The target is a putative molybdopterin-dependent oxidoreductase, possibly a single domain of it.

Target sequence: MTSLLVLSLCFGLAPTTASASAPAAAKVESLPFDPSAWKDLAQVELRVTESGKPVTYTGVPLAIVLKGQLEGKPAMAALRSLSDQVILVTAADGYRTAVSAAAVGMDPKGERYLLALKREGQPLGDQQGPVRLIVTGDPMHVRWVRMVSSLALVKIDLGN

Starting minibinder sequence: DAEERARRALQEFAQDFFAFMFRLQRAFEKQSKNMDPEERAEYMQLLALIFLSMLFEFEYAAKNPDDFLAFFADDDDH

Here is the predicted structure of the unmutated complex.
Amino acid sequence: MTSLLVLSLCFGLAPTTASASAPAAAKVESLPFDPSAWKDLAQVELRVTESGKPVTYTGVPLAIVLKGQLEGKPAMAALRSLSDQVILVTAADGYRTAVSAAAVGMDPKGERYLLALKREGQPLGDQQGPVRLIVTGDPMHVRWVRMVSSLALVKIDLGN
Amino acid sequence: DAEERARRALQEFAQDFFAFMFRLQRAFEKQSKNMDPEERAEYMQLLALIFLSMLFEFEYAAKNPDDFLAFFADDDDH
């Protein structure tokens, strides 16, 4: 059932590169993006499989960028307010993907969504860094955005 | 109990997911009529990314029900 609706929405997709804007029907809020400040926070190590081999990424939970949306609110109310929103993750070259904002908010330890600053103990190289998003449970690594340059919270205005 | 609350939360998430998908398709139909081709392509791409992000979470919850249940079990003010 739902697979037919997914295919219908994906039909006619433009290429996923080079788009930097959201249409007028979307509400967009920039999220904090300060990798130099993140280096001073408690670092999380996340061990994943990459090209069939174990690799350790080090960084901070993506959840830290939602502090403004979660702070000072009952946890369930804050998470429900995020249930129809996504974090749009944009790379320096315009590549982008989206992850559920509520799911990120439920991952405060960075076990599912990590803003990685290091790979195997070393700062990320020029072709991946300074920040890479690491997402567990994503075997094709479609969401493992390299050279992350911005994060935004996006909600589609459904008009109803 | 905690398991009953978690099961109810999952059911509500699934219902919200279907309702959201339906509304998203209708919003696209209504709003895209007023867009030039470039705007419509960007809107469609954004909707597809949103939809795929939610399918990713639905699949994760189906494969890891204990993670979902544990999170909601801690929600009652502890």
């Amino acid at each position: 059932m739902t697979s037919l609706l997914v295919l219908s929405l994906c039909f006619g997709l433009a290429p996923t590169t080079a788009s930097a804007s959201a249409p007028a029907a979307a509400k967009v809020e920039s999220l904090p993006f300060d990798p130099s400040a993140w280096k001073d926070l408690a670092q999380v190590e996340l061990r994943v499989t990459e090209s069939g081999k174990p690799v350790t990424y080090t960084g901070v939970p993506l959840a830290i960028v939602l502090k403004g949306q979660l702070e000072g609110k009952p946890a369930m109310a804050a998470l429900r307010s995020l249930s129809d929103q996504v974090i749009l993750v944009t790379a320096a070259d315009g590549y982008r993907t989206a992850v559920s904002a509520a799911a990120v908010g439920m991952d405060p330890k960075g076990e599912r969504y990590l803003l990685a600053l290091k790979r195997e103990g070393q700062p990320l190289g020029d072709q991946q860094g300074p920040v890479r998003l690491i997402v567990t449970g994503d075997p094709m690594h479609v969401r493992w955005v390299r050279m992350v340059s911005s994060l935004a919270l996006v909600k589609i205005d459904l008009g109803n | 109990d905690a398991e009953e609350r978690a099961r109810r939360a999952l059911q509500e998430f699934a219902q919200d997911f279907f309702a959201f998908m339906f509304r998203l398709q209708r919003a696209f139909e209504k709003q895209s009529k007023n867009m030039d081709p470039e705007e419509r392509a960007e809107y469609m791409q954004l909707l597809a990314l949103i939809f795929l992000s939610m399918l990713f979470e639905f699949e994760y919850a189906a494969k890891n029900p204990d993670d979902f249940l544990a999170f909601f079990a801690d929600d009652d003010d502890h």

Nothing here is measured in the laboratory; every structure and every outcome is a computed prediction.

The first round makes the binder substitutions F20L and D75L, and the variant is predicted to bind tighter than the starting design. L20, in helix 1, keeps the phenylalanine's contacts with target D84 and L158. In the loop after helix 3, D75 lay against target M76, whereas L75 meets target A75. Binder F13 also gains target L79 and R80. Leucine plausibly suits the nonpolar patch near position 75 better than a carboxylate, but neither substitution is tested alone. The variant becomes the template, the best design so far, on which further substitutions are made.

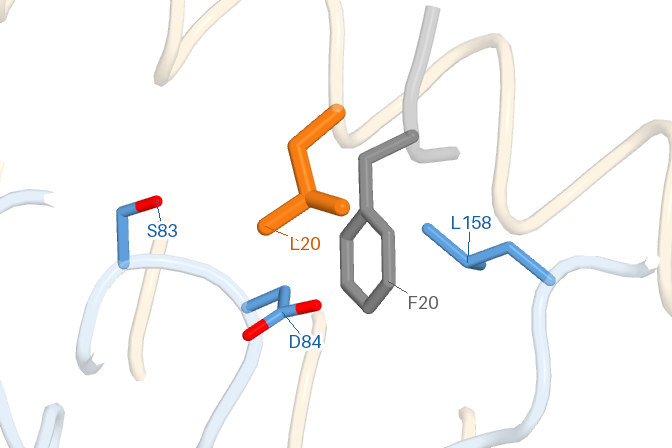
F20L beside target S83, D84 and L158, with the old side chain in gray, the new one in orange and target residues in blue. Here and below, any dashes link polar atoms that lie close in one sampled model; the description keeps to bonds found in a majority of the models.

Owing to E57D, the complex is predicted to weaken greatly. Binder E57, in helix 2, rests against target S100 and A103, forms a salt bridge with R112 and hydrogen bonds to Y113. The variant has no reliable placement on the target. Aspartate keeps the charge but is one methylene shorter, which suggests that reach matters too.

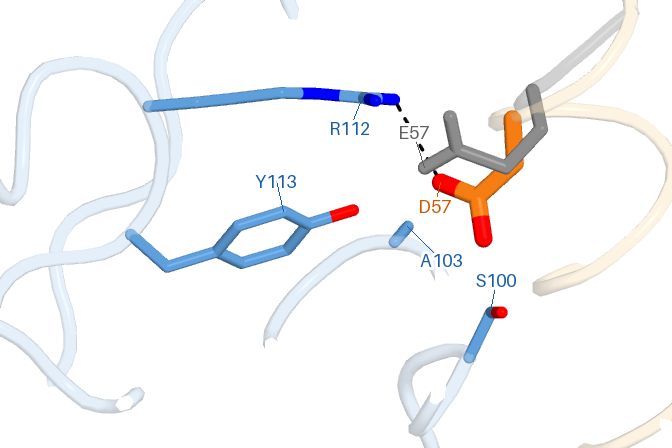
E57D with target S100, A103, R112 and Y113.

Under L49M and F56W, both in helix 2, the modelled interface becomes far weaker. In the template, L49 touches target T97, and F56 sits against target V135, G137, D138 and R143. No dependable binding mode emerges for the variant. The larger indole may not fit the phenyl ring's site, although the methionine could also contribute.

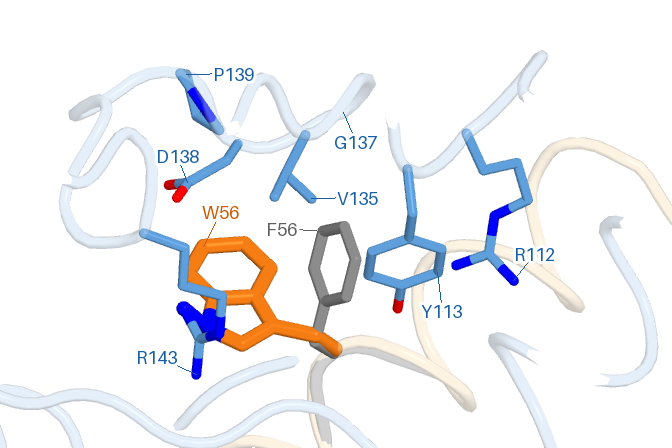
F56W among target V135, G137, D138 and R143.

If the binder is given F13R and E57K, it is expected to bind the target far worse. F13, in helix 1, covers target L79, R80, S83 and A102, while E57 pairs with target R112. The variant's position is uncertain. Each substitution brings a positive charge toward a target arginine, so either could account for the loss.

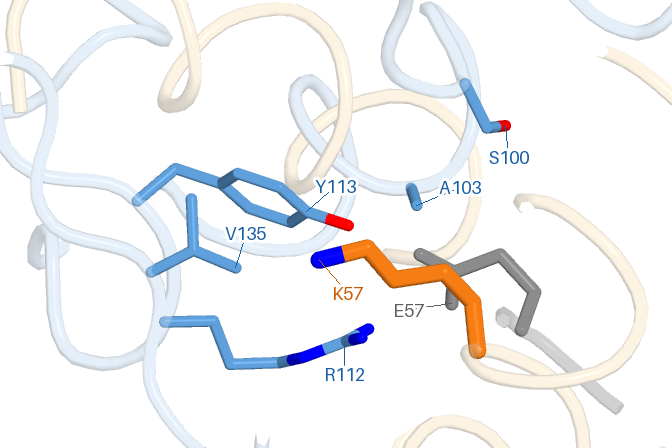
E57K, laid onto the template's pose, near target S100, A103, R112 and Y113.

The sequence containing R23K and E38A binds the target with about unchanged tightness in the prediction. In helix 1, lysine lies along target L158 as arginine did, presumably through its similar aliphatic stem. Position 38, in helix 2, has no lasting target contact as either residue. The template is retained.

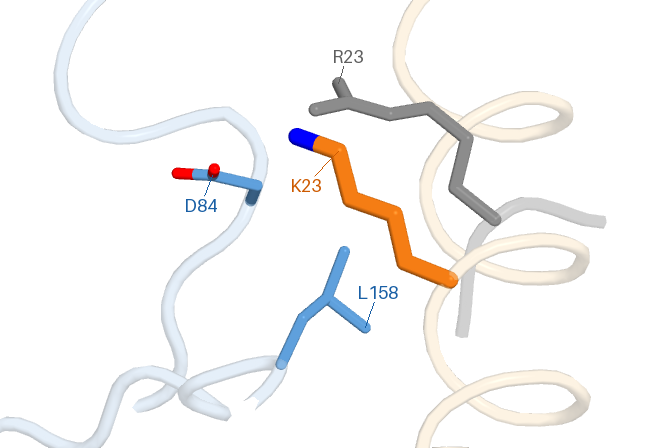
R23K beside target D84 and L158.

Set against the template, the F68M variant is predicted to bind about the same. Both side chains touch target M106 from helix 3, although binder F13 loses target R80 in the variant. A flexible hydrophobic residue appears to serve here as well as a ring. The substitution is not carried forward.

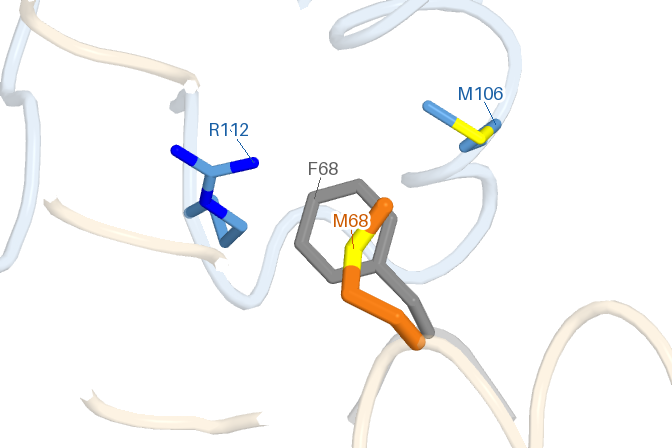
F68M near target M106 and R112.

Owing to F56L and E57V, the computed complex weakens severely. The variant cannot be placed with confidence. Leucine offers less surface than the ring that spanned target V135, G137, D138 and R143, and valine can neither pair with target R112 nor hydrogen bond to Y113. The effects of the two cannot be separated.

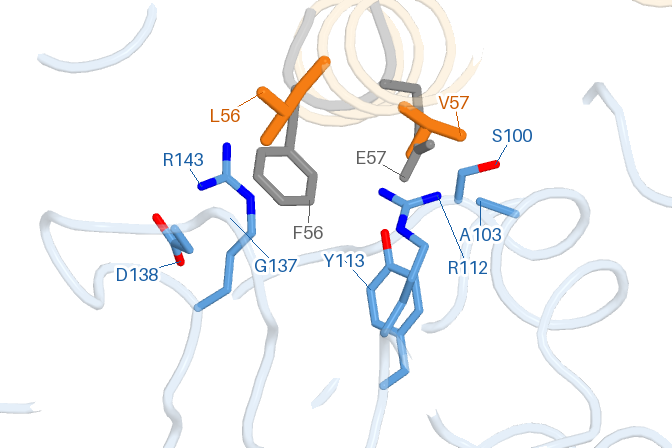
F56L and E57V, laid onto the template's pose, near target R112, Y113, G137, D138 and R143.

Under R23D and F56M, the predicted interface becomes much weaker. The binder shifts on the target. D23 still touches target L158, but M56 keeps only target R143, losing V135, G137 and D138. A new salt bridge from binder E42 to target R96 does not compensate. With E57 intact, this points to a need for phenylalanine at position 56, though the charge reversal at 23 may share responsibility.

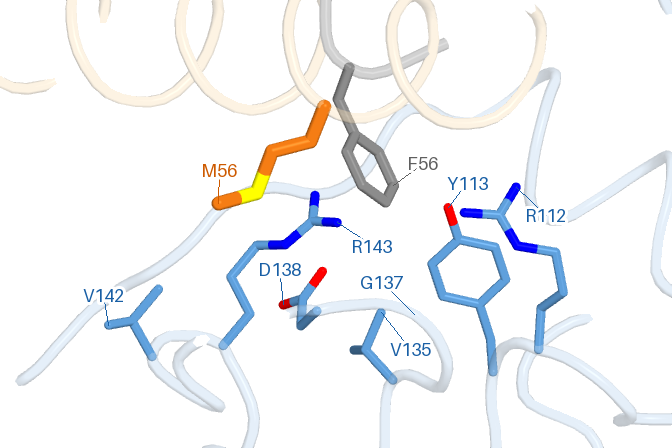
F56M among target V135, G137, D138 and R143.

Given E42L and F71M, the binder is likely to bind the target worse. E42, in helix 2, only grazes the target loop from S19 to P23, and L42 makes no consistent contact. In helix 3, F71 touches target L79 and M106, but M71 reaches only M106. The binder moves, and its E12 and F13 lose their hold on target R80. Poorer coverage of the hydrophobic patch is one possible cause, which this pair does not isolate.

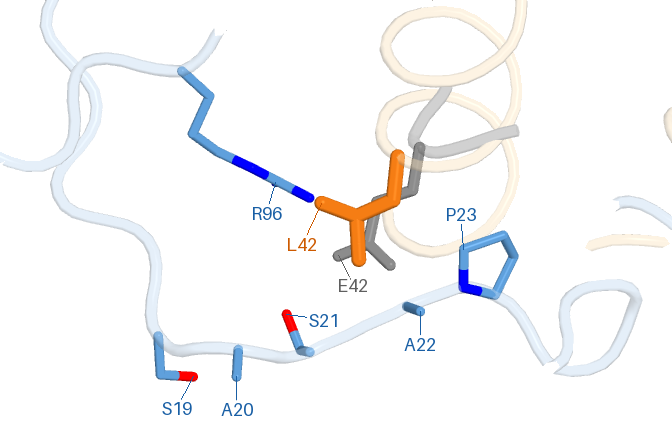
E42L beside the target loop from S19 to P23 and target R96.

The sequence containing E12T and E57K is predicted to bind the target far more loosely. In the template, E12 of helix 1 forms a salt bridge with target R80, and E57 with target R112. The variant finds no convincing pose. Threonine is short and neutral, and lysine would be expected to repel arginine, so neither pairing is preserved.

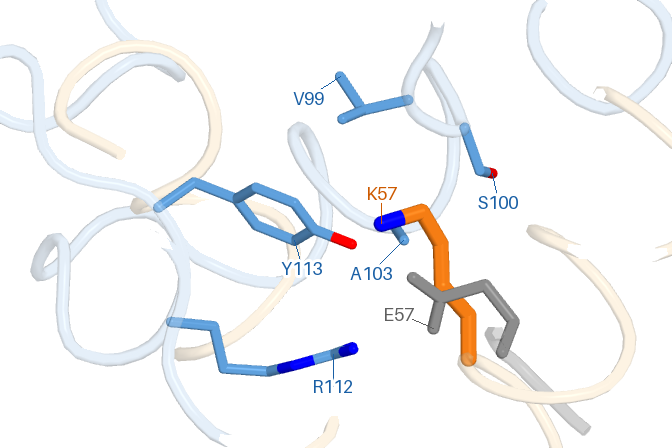
E57K, laid onto the template's pose, with target V99, S100, A103, R112 and Y113.

Compared with the template, the E39K variant is modelled as the weaker binder. E39, in helix 2, lies against target P23 and hydrogen bonds to the backbone of A24. K39 holds neither contact, the binder shifts, and its Y43 leaves target I156. A carboxylate can accept a hydrogen bond from a backbone amide and lysine cannot, so the glutamate probably helps position this end of the helix.

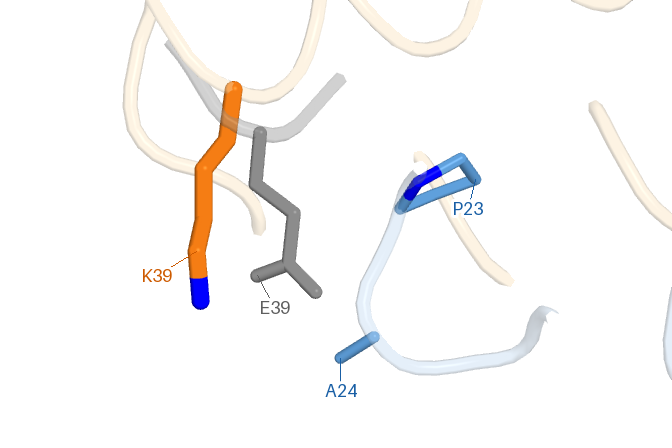
E39K next to target P23 and A24.

Owing to Y60F, the complex is expected to weaken. Either ring rests against target R112 from helix 2, so the local contacts do not explain the loss. Further away, binder F13 loses target L79 and R80, and binder L24 loses target I156. The tyrosine hydroxyl seems to matter, although no hydrogen bond to the target is evident.

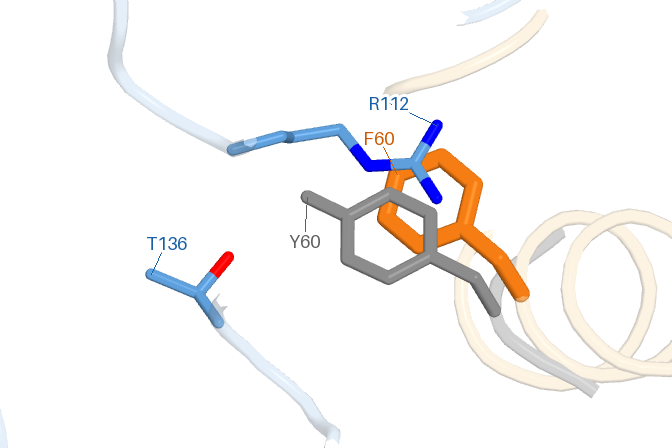
Y60F near target R112 and T136.

Under L55Q, the interface is predicted to become stronger. This helix 2 leucine touched target V6 in the starting design, but neither it nor the glutamine has a persistent contact now. A polar side chain may suit an unburied position better, but the contacts leave the gain unexplained. L55Q joins the template.

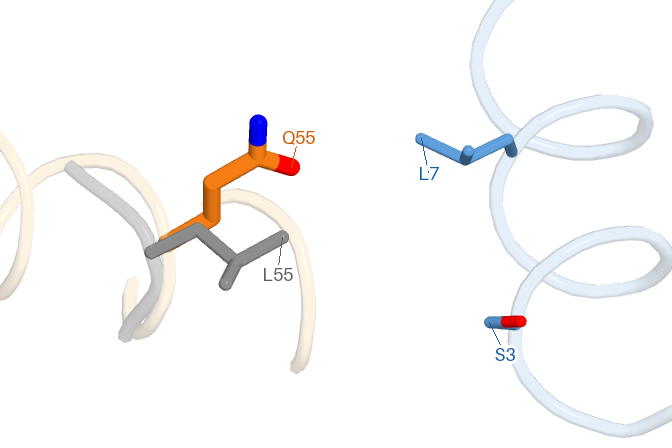
L55Q near target S3 and L7.

With Q31L and E57D, the binder is expected to bind the target much worse. Q31, in helix 1, hydrogen bonds to the backbone of target D157, which a leucine side chain cannot do, and E57D shortens the partner of target R112 and Y113. The variant's placement is unreliable. Since E57D alone causes a large loss, the round says little about position 31.

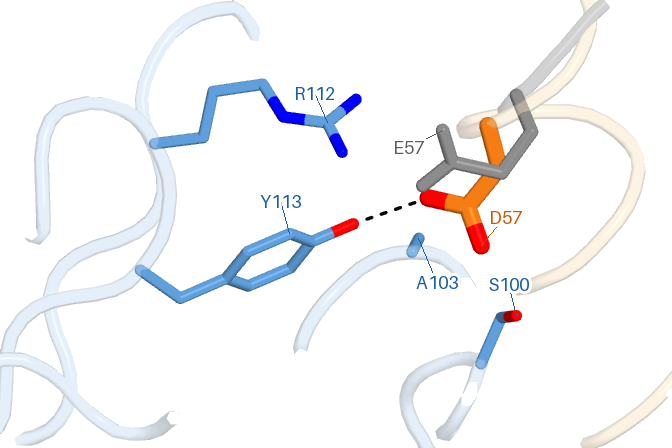
E57D beside target S100, A103, R112 and Y113.

The sequence containing F17E and E57M binds the target far more loosely in the prediction. F17, in helix 1, only brushes target S83 and S100, and no trustworthy arrangement is found for the variant. Methionine approximates glutamate's length without the carboxylate that engages target R112 and Y113. Length alone therefore seems insufficient, though the new charge at 17 may also hurt.

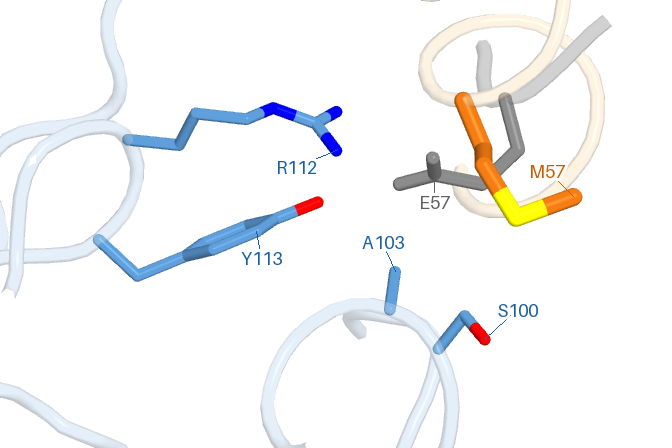
E57M with target S100, A103, R112 and Y113.

Relative to the template, the variant with L24A and M44G is predicted to bind more weakly. L24, in helix 1, contacts target I156 and L158, while alanine scarcely reaches L158. Position 44 has no regular target contact before or after, but glycine may destabilize helix 2. Lost hydrophobic packing, a looser helix or both could be responsible.

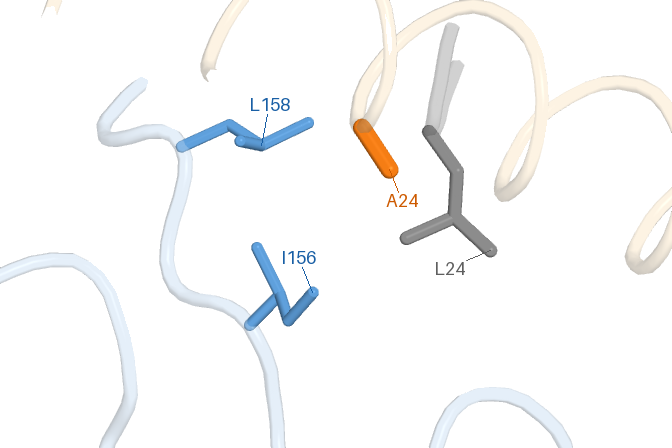
L24A facing target I156 and L158.

Owing to S53A and M54L, both in helix 2, the modelled complex strengthens. S53 touches target V99 in the template, and A53 touches both A98 and V99. Neither residue at 54 engages the target steadily. In helix 1, D16 gains a hydrogen bond to target S83, and F17 reaches target A102. Alanine favors helices and plausibly suits this close, nonpolar approach, but the credit belongs to the pair. Both enter the template.

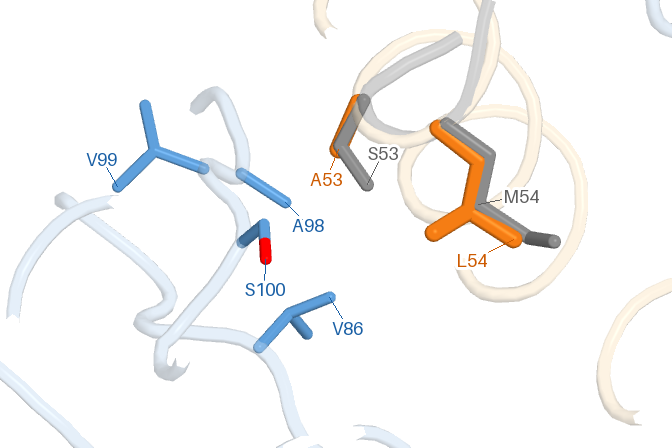
S53A and M54L near target V86, A98, V99 and S100.

Under Y43F and E57D, the predicted interface becomes far weaker. F43, in helix 2, keeps the tyrosine's contacts with target P23, A25 and I156. This time D57 is seen against target S100 and A103 with the R112 salt bridge intact, but the hydrogen bond to Y113 is gone. Binder D16 and F17 also lose target S83. Aspartate appears too short to satisfy both polar partners, although an effect of Y43F is not excluded.

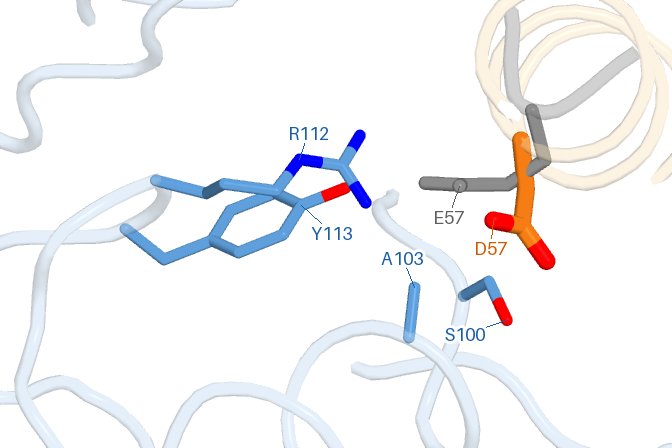
E57D among target S100, A103, R112 and Y113.

The best design overall carries F20L, S53A, M54L, L55Q and D75L. It is predicted to bind far better than the starting design, with a confidently modelled interface.

Final sequence: DAEERARRALQEFAQDFFALMFRLQRAFEKQSKNMDPEERAEYMQLLALIFLALQFEFEYAAKNPDDFLAFFADLDDH

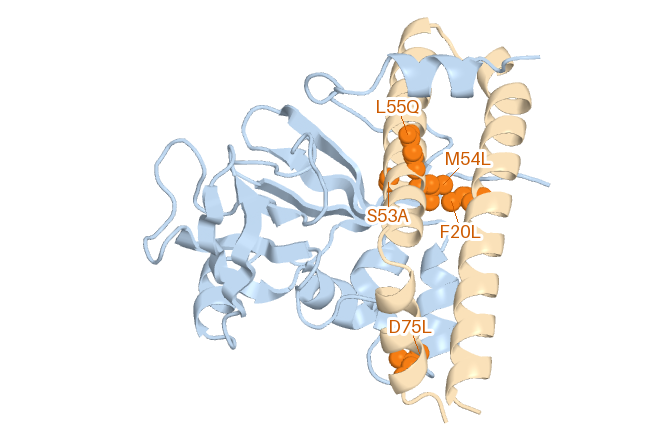
The final complex, with the target in pale blue, the binder in pale orange and the side chains that differ from the start as orange spheres.

The predictions favor, above all, glutamate at binder position 57, with the charge and reach to engage both target R112 and Y113. Every variant that replaces it fares far worse, even with aspartate. They also favor phenylalanine at 56, against target V135, G137, D138 and R143, although its replacements are only tested in pairs. Tyrosine is preferred to phenylalanine at 60, and glutamate to lysine at 39, beside the backbone of target A24.

Hydrophobic side chains carry much of the remaining modelled interface. Binder L24, Y43, L46, L47 and I50 gather around target I156, A53 fits against target A98 and V99, and binder F13, F68, F71, F72 and L75 cover the patch formed by target M76, L79 and M106. Binder E12 and D16 pair with target R80, and binder E42 with target R96. Glutamine is favored over leucine at 55, while lysine at 23, alanine at 38 and methionine at 68 appear tolerated. The predictions argue against placing positive charges opposite the target's arginines, removing the acid at 39 or 57 and, more tentatively, trimming the hydrophobic side chains at 24, 56 and 71.